Engineer: The target is a cytoplasmic protein from Bacillota.

Target sequence: MKIRDLLPIGSIVRLKDGEKRLMINGIMQSDASGDGKEYNYLGILYPEGHIGDQFQYLFNHEDIKEIVFRGYEDIERTEFLDKLTKLYEQ

Starting minibinder: MLKKEDIVKLIKKLLGSDNFEVYKLALPEKKGKPNIQYFITVYDIISDEKVQEIMDEVKKLYDEKQKGDKDYIVNIPLITFEDGLIKPHVVVN

Analyst: All structures and binding effects discussed here are computed predictions, and none is an experimental measurement.

Engineer: The first round is A26P. Binder A26, in strand 1, rests against target D17. Would proline be predicted to help or hurt the interaction?

Analyst: Hurt, so the starting design remains the current lead. The variant has no reliably predicted binding position. Proline lacks a backbone NH and restricts backbone shape, which probably suits this strand poorly.

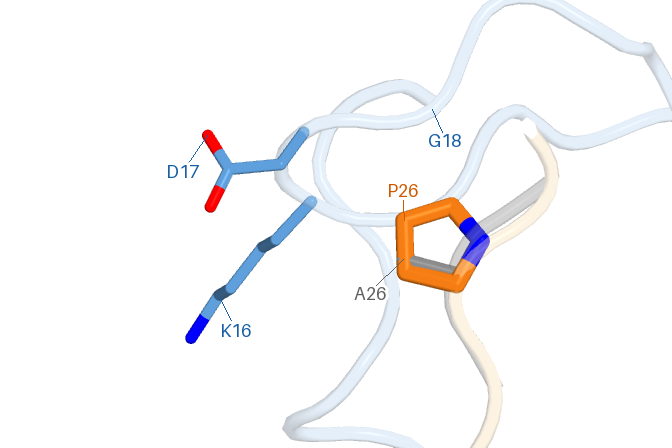
A26P near target K16, D17 and G18, with the old side chain gray, the new one orange and target residues blue. Only one of the repeated predictions is pictured each time, with dashes for its possible hydrogen bonds; a bond that most other predictions lack is treated as absent in the text.

Engineer: Binder I79, in strand 3, touches target I51. Is I79K expected to enhance or reduce affinity?

Analyst: It is expected to reduce it. Again, the binder cannot be placed with confidence. A plausible cause is the cost of putting a charge against a hydrophobic patch.

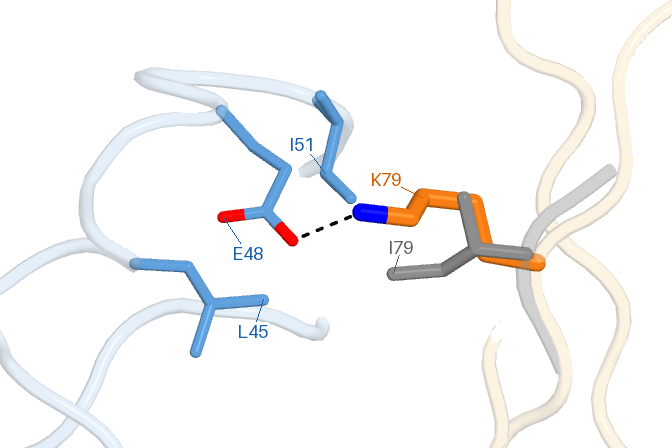
I79K with target L45, E48 and I51.

Engineer: Binder L25, in strand 1, nestles among target L15, K20, L22 and Y57, while binder I79 meets target I51. Does L25V/I79Y make a weaker binder in the predictions?

Analyst: Yes, much weaker, with no dependable bound arrangement. Valine may underfill leucine's site, or tyrosine may crowd its neighbours, but the two effects cannot be separated.

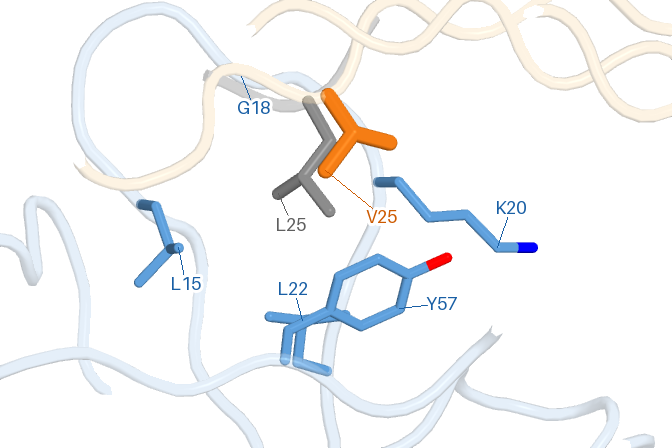
L25V among target L15, K20, L22 and Y57.

Engineer: Binder A26 contacts target D17, and binder Q37, in strand 2, lies against target Y57. Is A26V/Q37N predicted to bind more tightly than the current lead?

Analyst: Yes, and both substitutions are carried forward. V26 still contacts target D17, while the shorter N37 only grazes target Y57. Valine's preference for strands may steady this segment, though this round alone cannot assign the credit.

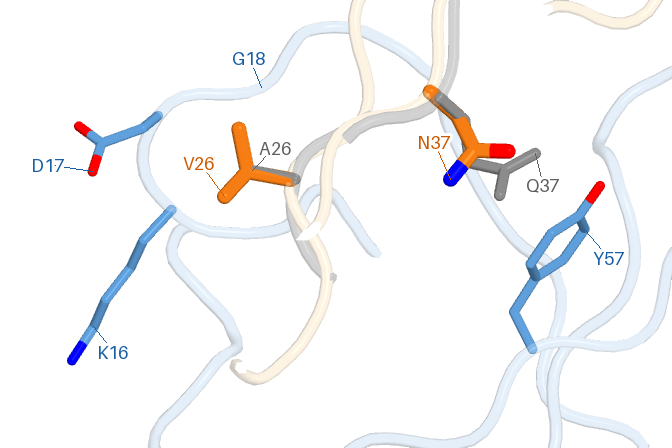
A26V/Q37N with target K16, D17, G18 and Y57.

Engineer: V26A restores alanine where the binder's valine meets target D17. True or false: it would outperform the current lead in predicted binding.

Analyst: False, it would underperform. A26 keeps that contact, and binder K24 even regains a salt bridge with target D17. Since N37 is unchanged, this isolates a benefit from valine, perhaps through strand stability or fuller packing. V26 stays.

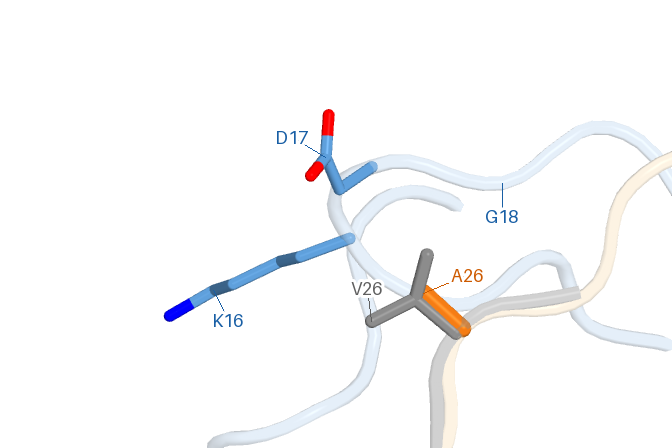
V26A beside target K16, D17 and G18.

Engineer: In the current lead, I79 sits against target E48 and I51. I79V: keep or toss, going by predicted binding?

Analyst: Toss; it worsens. V79 only brushes target I51 and F55, although binder P28 picks up target L58. With one carbon fewer, valine seems too short to pack well here.

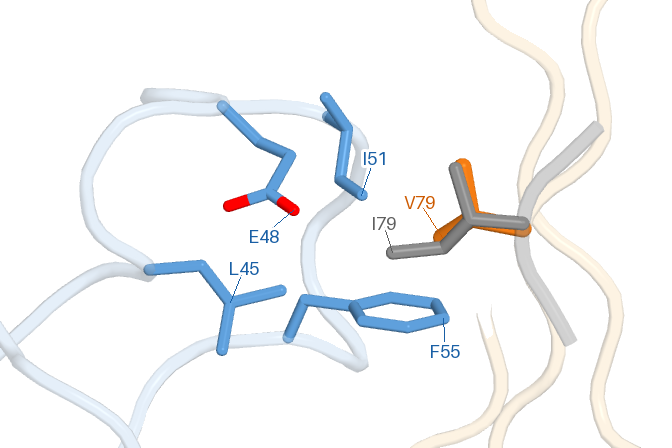
I79V with target L45, E48, I51 and F55.

Engineer: Binder V22, in strand 1, makes marginal contact with target E19, as binder I86, in strand 4, does with target I51. Would V22A/I86M help or hurt the modelled interaction?

Analyst: Hurt. A22 still skims target E19, M86 settles against target E48 and I51, and binder P28 gains target L58, but binder K4 loses its packing against target E19. Alanine may weaken the strand, or flexible methionine may be costly to hold still. The contacts do not settle it.

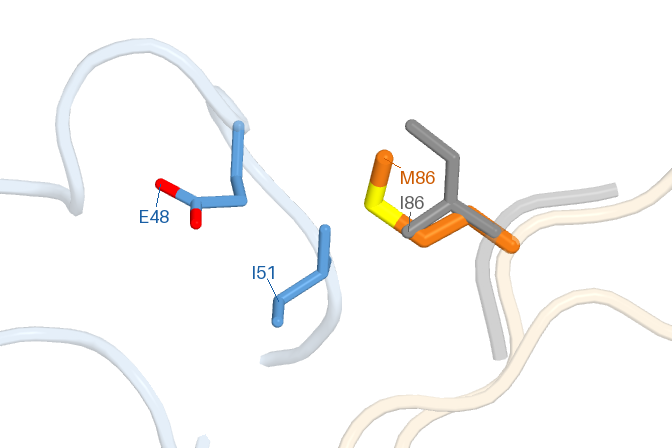
I86M beside target E48 and I51.

Engineer: Binder K24, in strand 1, forms backbone hydrogen bonds with target E19 and K20. Binder F39, in strand 2, presses against target K20, L45 and Y57. Is K24H/F39E expected to raise or lower affinity?

Analyst: To lower it sharply. H24 bonds to the backbone of target D17 and keeps its bonds to E19, but loses the one to K20. E39 forms a salt bridge with target K20, yet gives up Y57 and sits near the like charge of E48. Binder V90 gains target Q54, while binder K4 and L25 lose packing against target E19 and Y57, respectively. Disrupted backbone pairing and lost aromatic packing could both contribute.

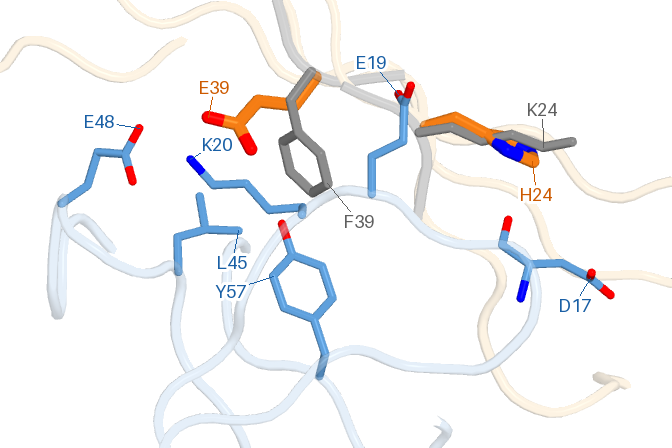
K24H/F39E with target D17, E19, K20, L45, E48 and Y57.

Engineer: Binder Y23, in strand 1, lies along target E19 and K20. Can you tell me whether Y23E weakens predicted binding?

Analyst: It makes it far stronger, in fact, and this becomes the current lead. E23 keeps both contacts and adds a salt bridge with target K20, although binder K4 no longer packs against target E19. The new charge pair, right beside the backbone hydrogen bonds, is the likely source of the gain.

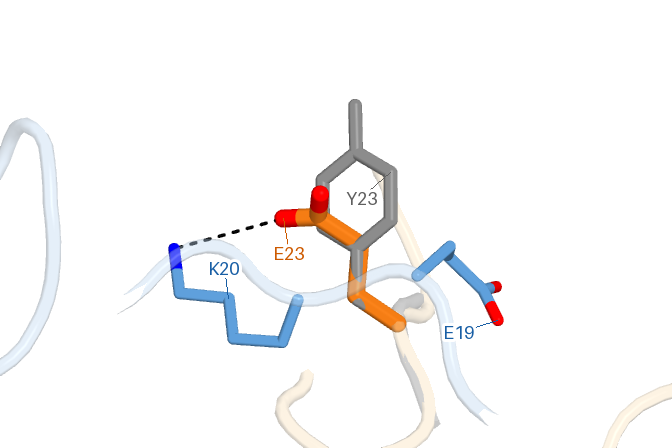
Y23E beside target E19 and K20.

Engineer: Binder K4, in helix 1, still has a salt bridge with target E19. Does K4S bind more tightly than the current lead in the predictions?

Analyst: No, predicted binding is essentially unchanged, so K4 stays. S4 has no consistent target contact, while a salt bridge appears between binder K30 and target D31. Either the original bridge contributes little or the new one compensates.

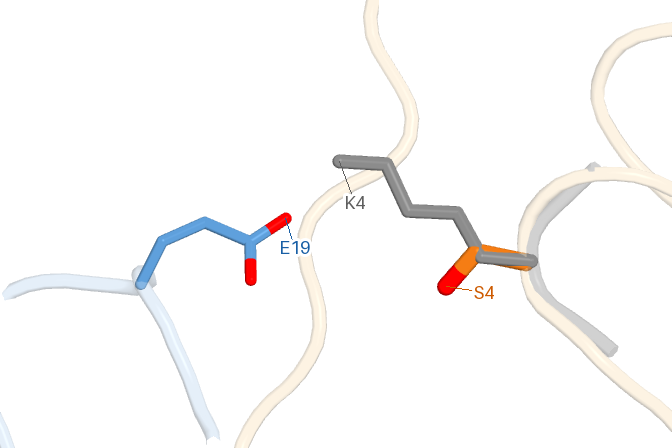
K4S with target E19.

Engineer: Binder E21, in strand 1, has no persistent contact with the target. True or false: E21K would be expected to bind better than the current lead.

Analyst: True, and it is carried forward. K21 has no persistent contact either, so direct interactions do not explain the gain. The target has more acidic than basic residues, which makes longer-range attraction one possibility.

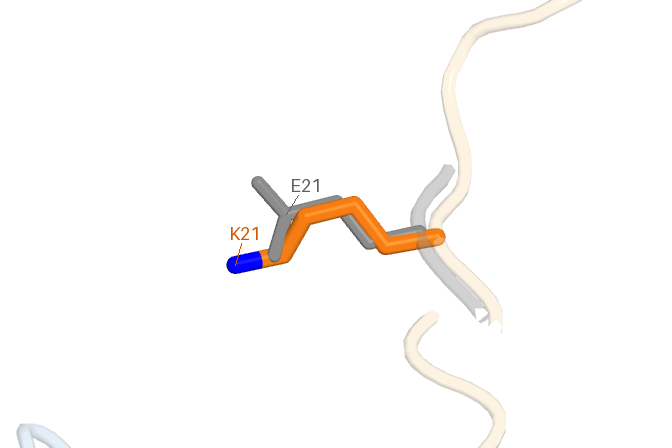
E21K, with no target residue close enough to be drawn.

Engineer: The binder's D63, in helix 2, also lacks a regular partner on the target. D63E: keep or toss, for modelled binding?

Analyst: Either; modelled binding is unaffected, and the current lead retains D63. Glutamate finds no partner either. Preserving the charge away from the interface presumably changes little.

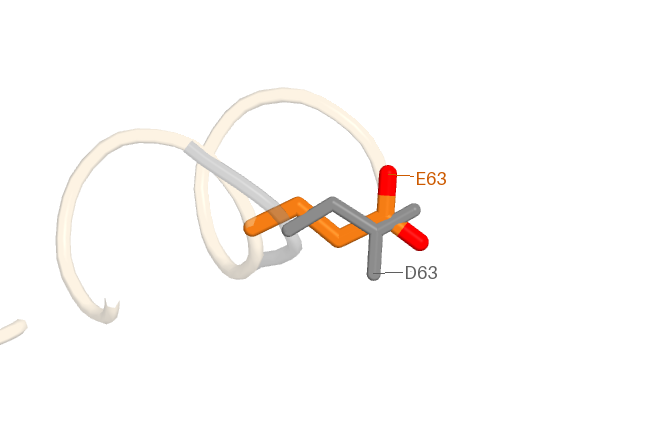
Binder D63E, with no target residue near enough to show.

Engineer: Binder K24 pairs its backbone with target E19 and K20. Would K24Y help or hurt predicted binding?

Analyst: Hurt, badly. Y24 keeps the backbone bonds and adds packing against target D17, G18 and E19. However, binder E23 loses its packing against target E19, and binder P28 loses target D63. The ring may shift the binder's seating, and removing a positive charge beside this acidic loop may also be costly.

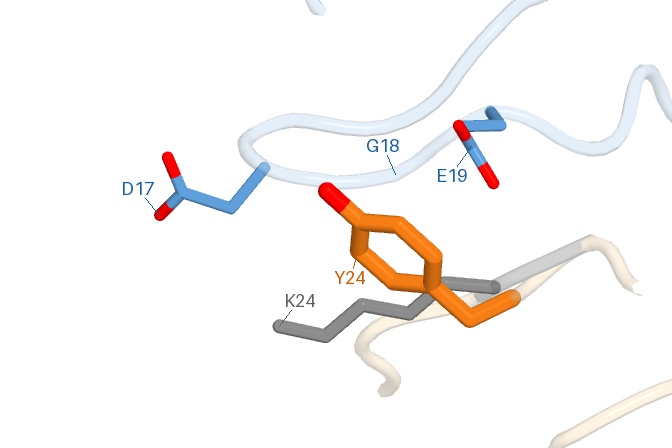
K24Y beside target D17, G18 and E19.

Engineer: Binder I79 contacts target E48 and I51, and binder H89, in strand 4, just reaches target F55. Is I79L/H89Y expected to be affinity-enhancing or affinity-reducing?

Analyst: Neither, so the pair is not adopted. L79 preserves both contacts, Y89 remains at the fringe of target F55, and binder I86 packs more closely against target I51. Leucine seems a fair substitute of the same size, though the two substitutions could offset each other.

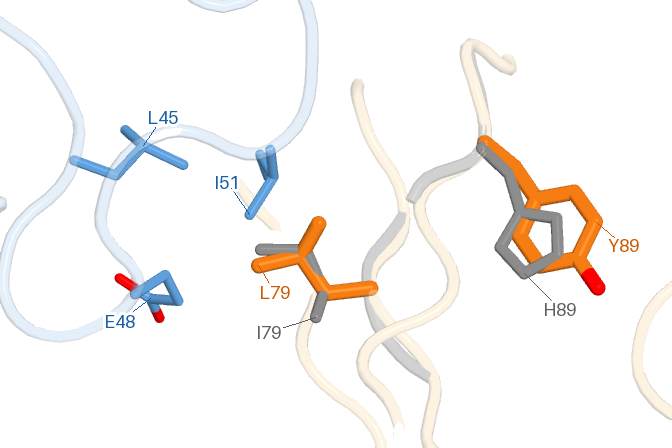
I79L/H89Y, with target L45, E48 and I51 drawn.

Engineer: Binder V26 leans on target D17. I wonder whether V26F is predicted to make a weaker binder.

Analyst: Yes, a far weaker one. F26 still touches target D17, but binder P28 loses target D63. The ring may be too bulky, displacing the binder loop that follows. Valine fares better here than alanine, proline or phenylalanine.

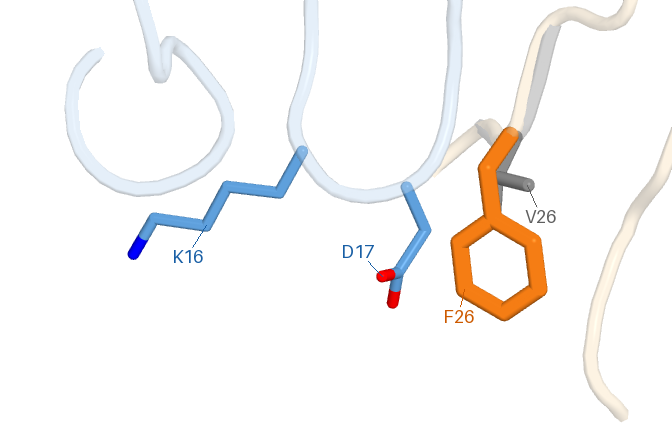
V26F beside target K16 and D17.

Engineer: Binder I86 has only glancing contact with target E48 and I51. Is I86V computed to bind more tightly than the current lead?

Analyst: No, about equally, and I86 stays. V86 grazes only target I51, and binder P28 again loses target D63. Position 86 appears peripheral enough to tolerate trimming. The tie also suggests that losing the target D63 contact cannot by itself explain the large drops in other rounds.

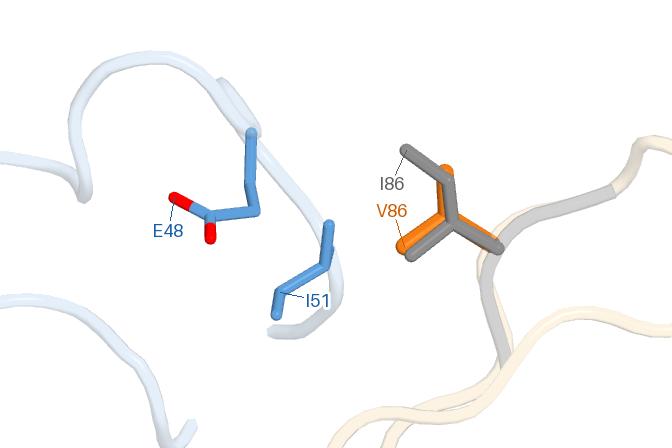
I86V with target E48 and I51.

Engineer: Back to binder K24, with its backbone bonds to target E19 and K20. True or false: K24F would beat the current lead in predicted binding.

Analyst: False, it would fall far short. F24 retains those bonds and rests on target D17, while binder E23 and P28 lose packing against target E19 and D63, respectively. The resemblance to K24Y points to the ring or the missing charge, rather than tyrosine's hydroxyl.

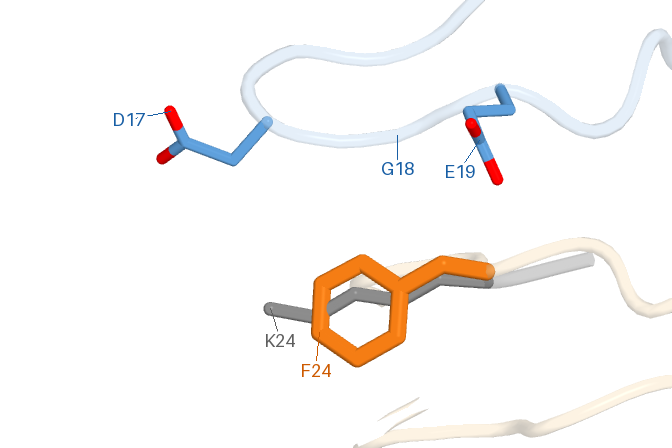
K24F beside target D17, G18 and E19.

Engineer: Binder E23 touches target E19 and forms a salt bridge with K20, while binder F39 contacts target K20, L45 and Y57. E23D/F39W: keep or toss, on expected binding?

Analyst: Toss; expected binding worsens greatly. D23 keeps the bridge but brings its charge close to target E19. W39 leaves target K20, contacts L45, I51, F55 and Y57, and hydrogen bonds to Y57. Binder N37 also bonds to target Y57, binder L25 gains target K20, and binder P28 loses target D63. Repulsion from the shorter acid or strain from the larger ring may outweigh the added contacts, but neither substitution is tested alone.

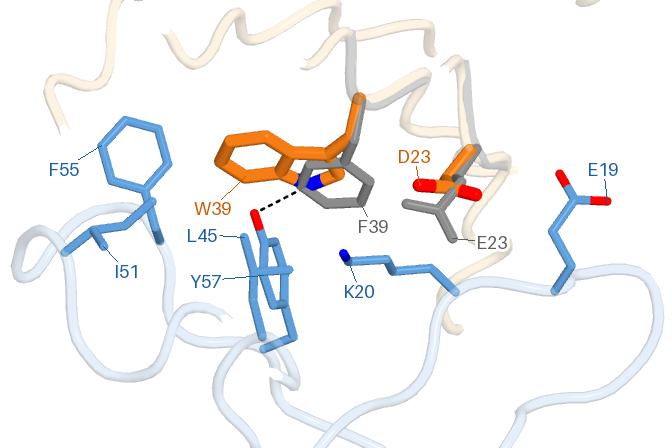
E23D/F39W with target E19, K20, L45, I51, F55 and Y57.

Engineer: Which design comes out best overall?

Analyst: The one carrying E21K/Y23E/A26V/Q37N. It is predicted to bind far better than the starting design, and its interface is modelled with confidence.

Final sequence: MLKKEDIVKLIKKLLGSDNFKVEKLVLPEKKGKPNINYFITVYDIISDEKVQEIMDEVKKLYDEKQKGDKDYIVNIPLITFEDGLIKPHVVVN

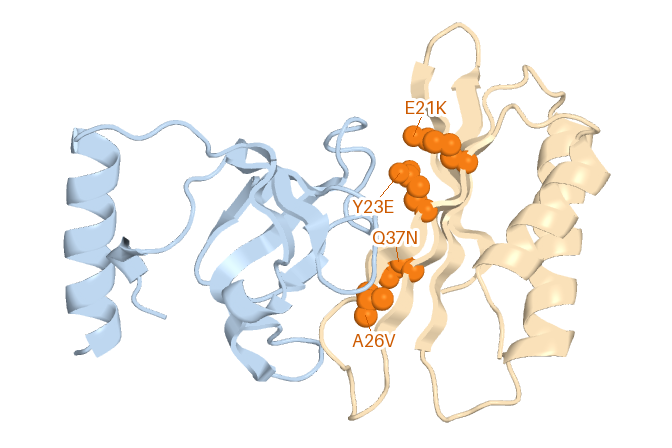
The whole final complex, with the target pale blue, the binder pale orange and the side chains of E21K/Y23E/A26V/Q37N as orange spheres.

Engineer: What does this target want from a binder?

Analyst: The predictions favor a strand that pairs its backbone with target E19 and K20 through binder position 24. Along that strand, they favor glutamate at 23 for a salt bridge with target K20, lysine at 24 beside the acidic loop, and compact, branched valine at 26 against target D17. Lysine is also preferred to glutamate at 21, despite lacking a direct partner.

Hydrophobic side chains carry most of the remaining interface. Binder L25 meets target L15, L22 and Y57, and binder F39 meets target K20, L45 and Y57. Both look worth preserving, although they are only ever changed alongside another residue. Binder position 79 suits isoleucine, and possibly leucine, against target E48 and I51. Binder L27, P28, P77 and P88 cover further nonpolar surface, including target Y39, I51, F55, Y57 and F59, but alternatives there are untested. Binder positions 4, 63 and 86 each tolerate at least one substitution.

The predictions argue against aromatic rings at binder position 24, proline or phenylalanine at 26, and lysine or a shorter side chain at 79. With less certainty, since these come in pairs, they also disfavor V22A/I86M, L25V/I79Y, K24H/F39E and E23D/F39W. Extra contacts alone are a poor guide, as the predictions favor side chains whose size and charge fit the neighbouring target surface.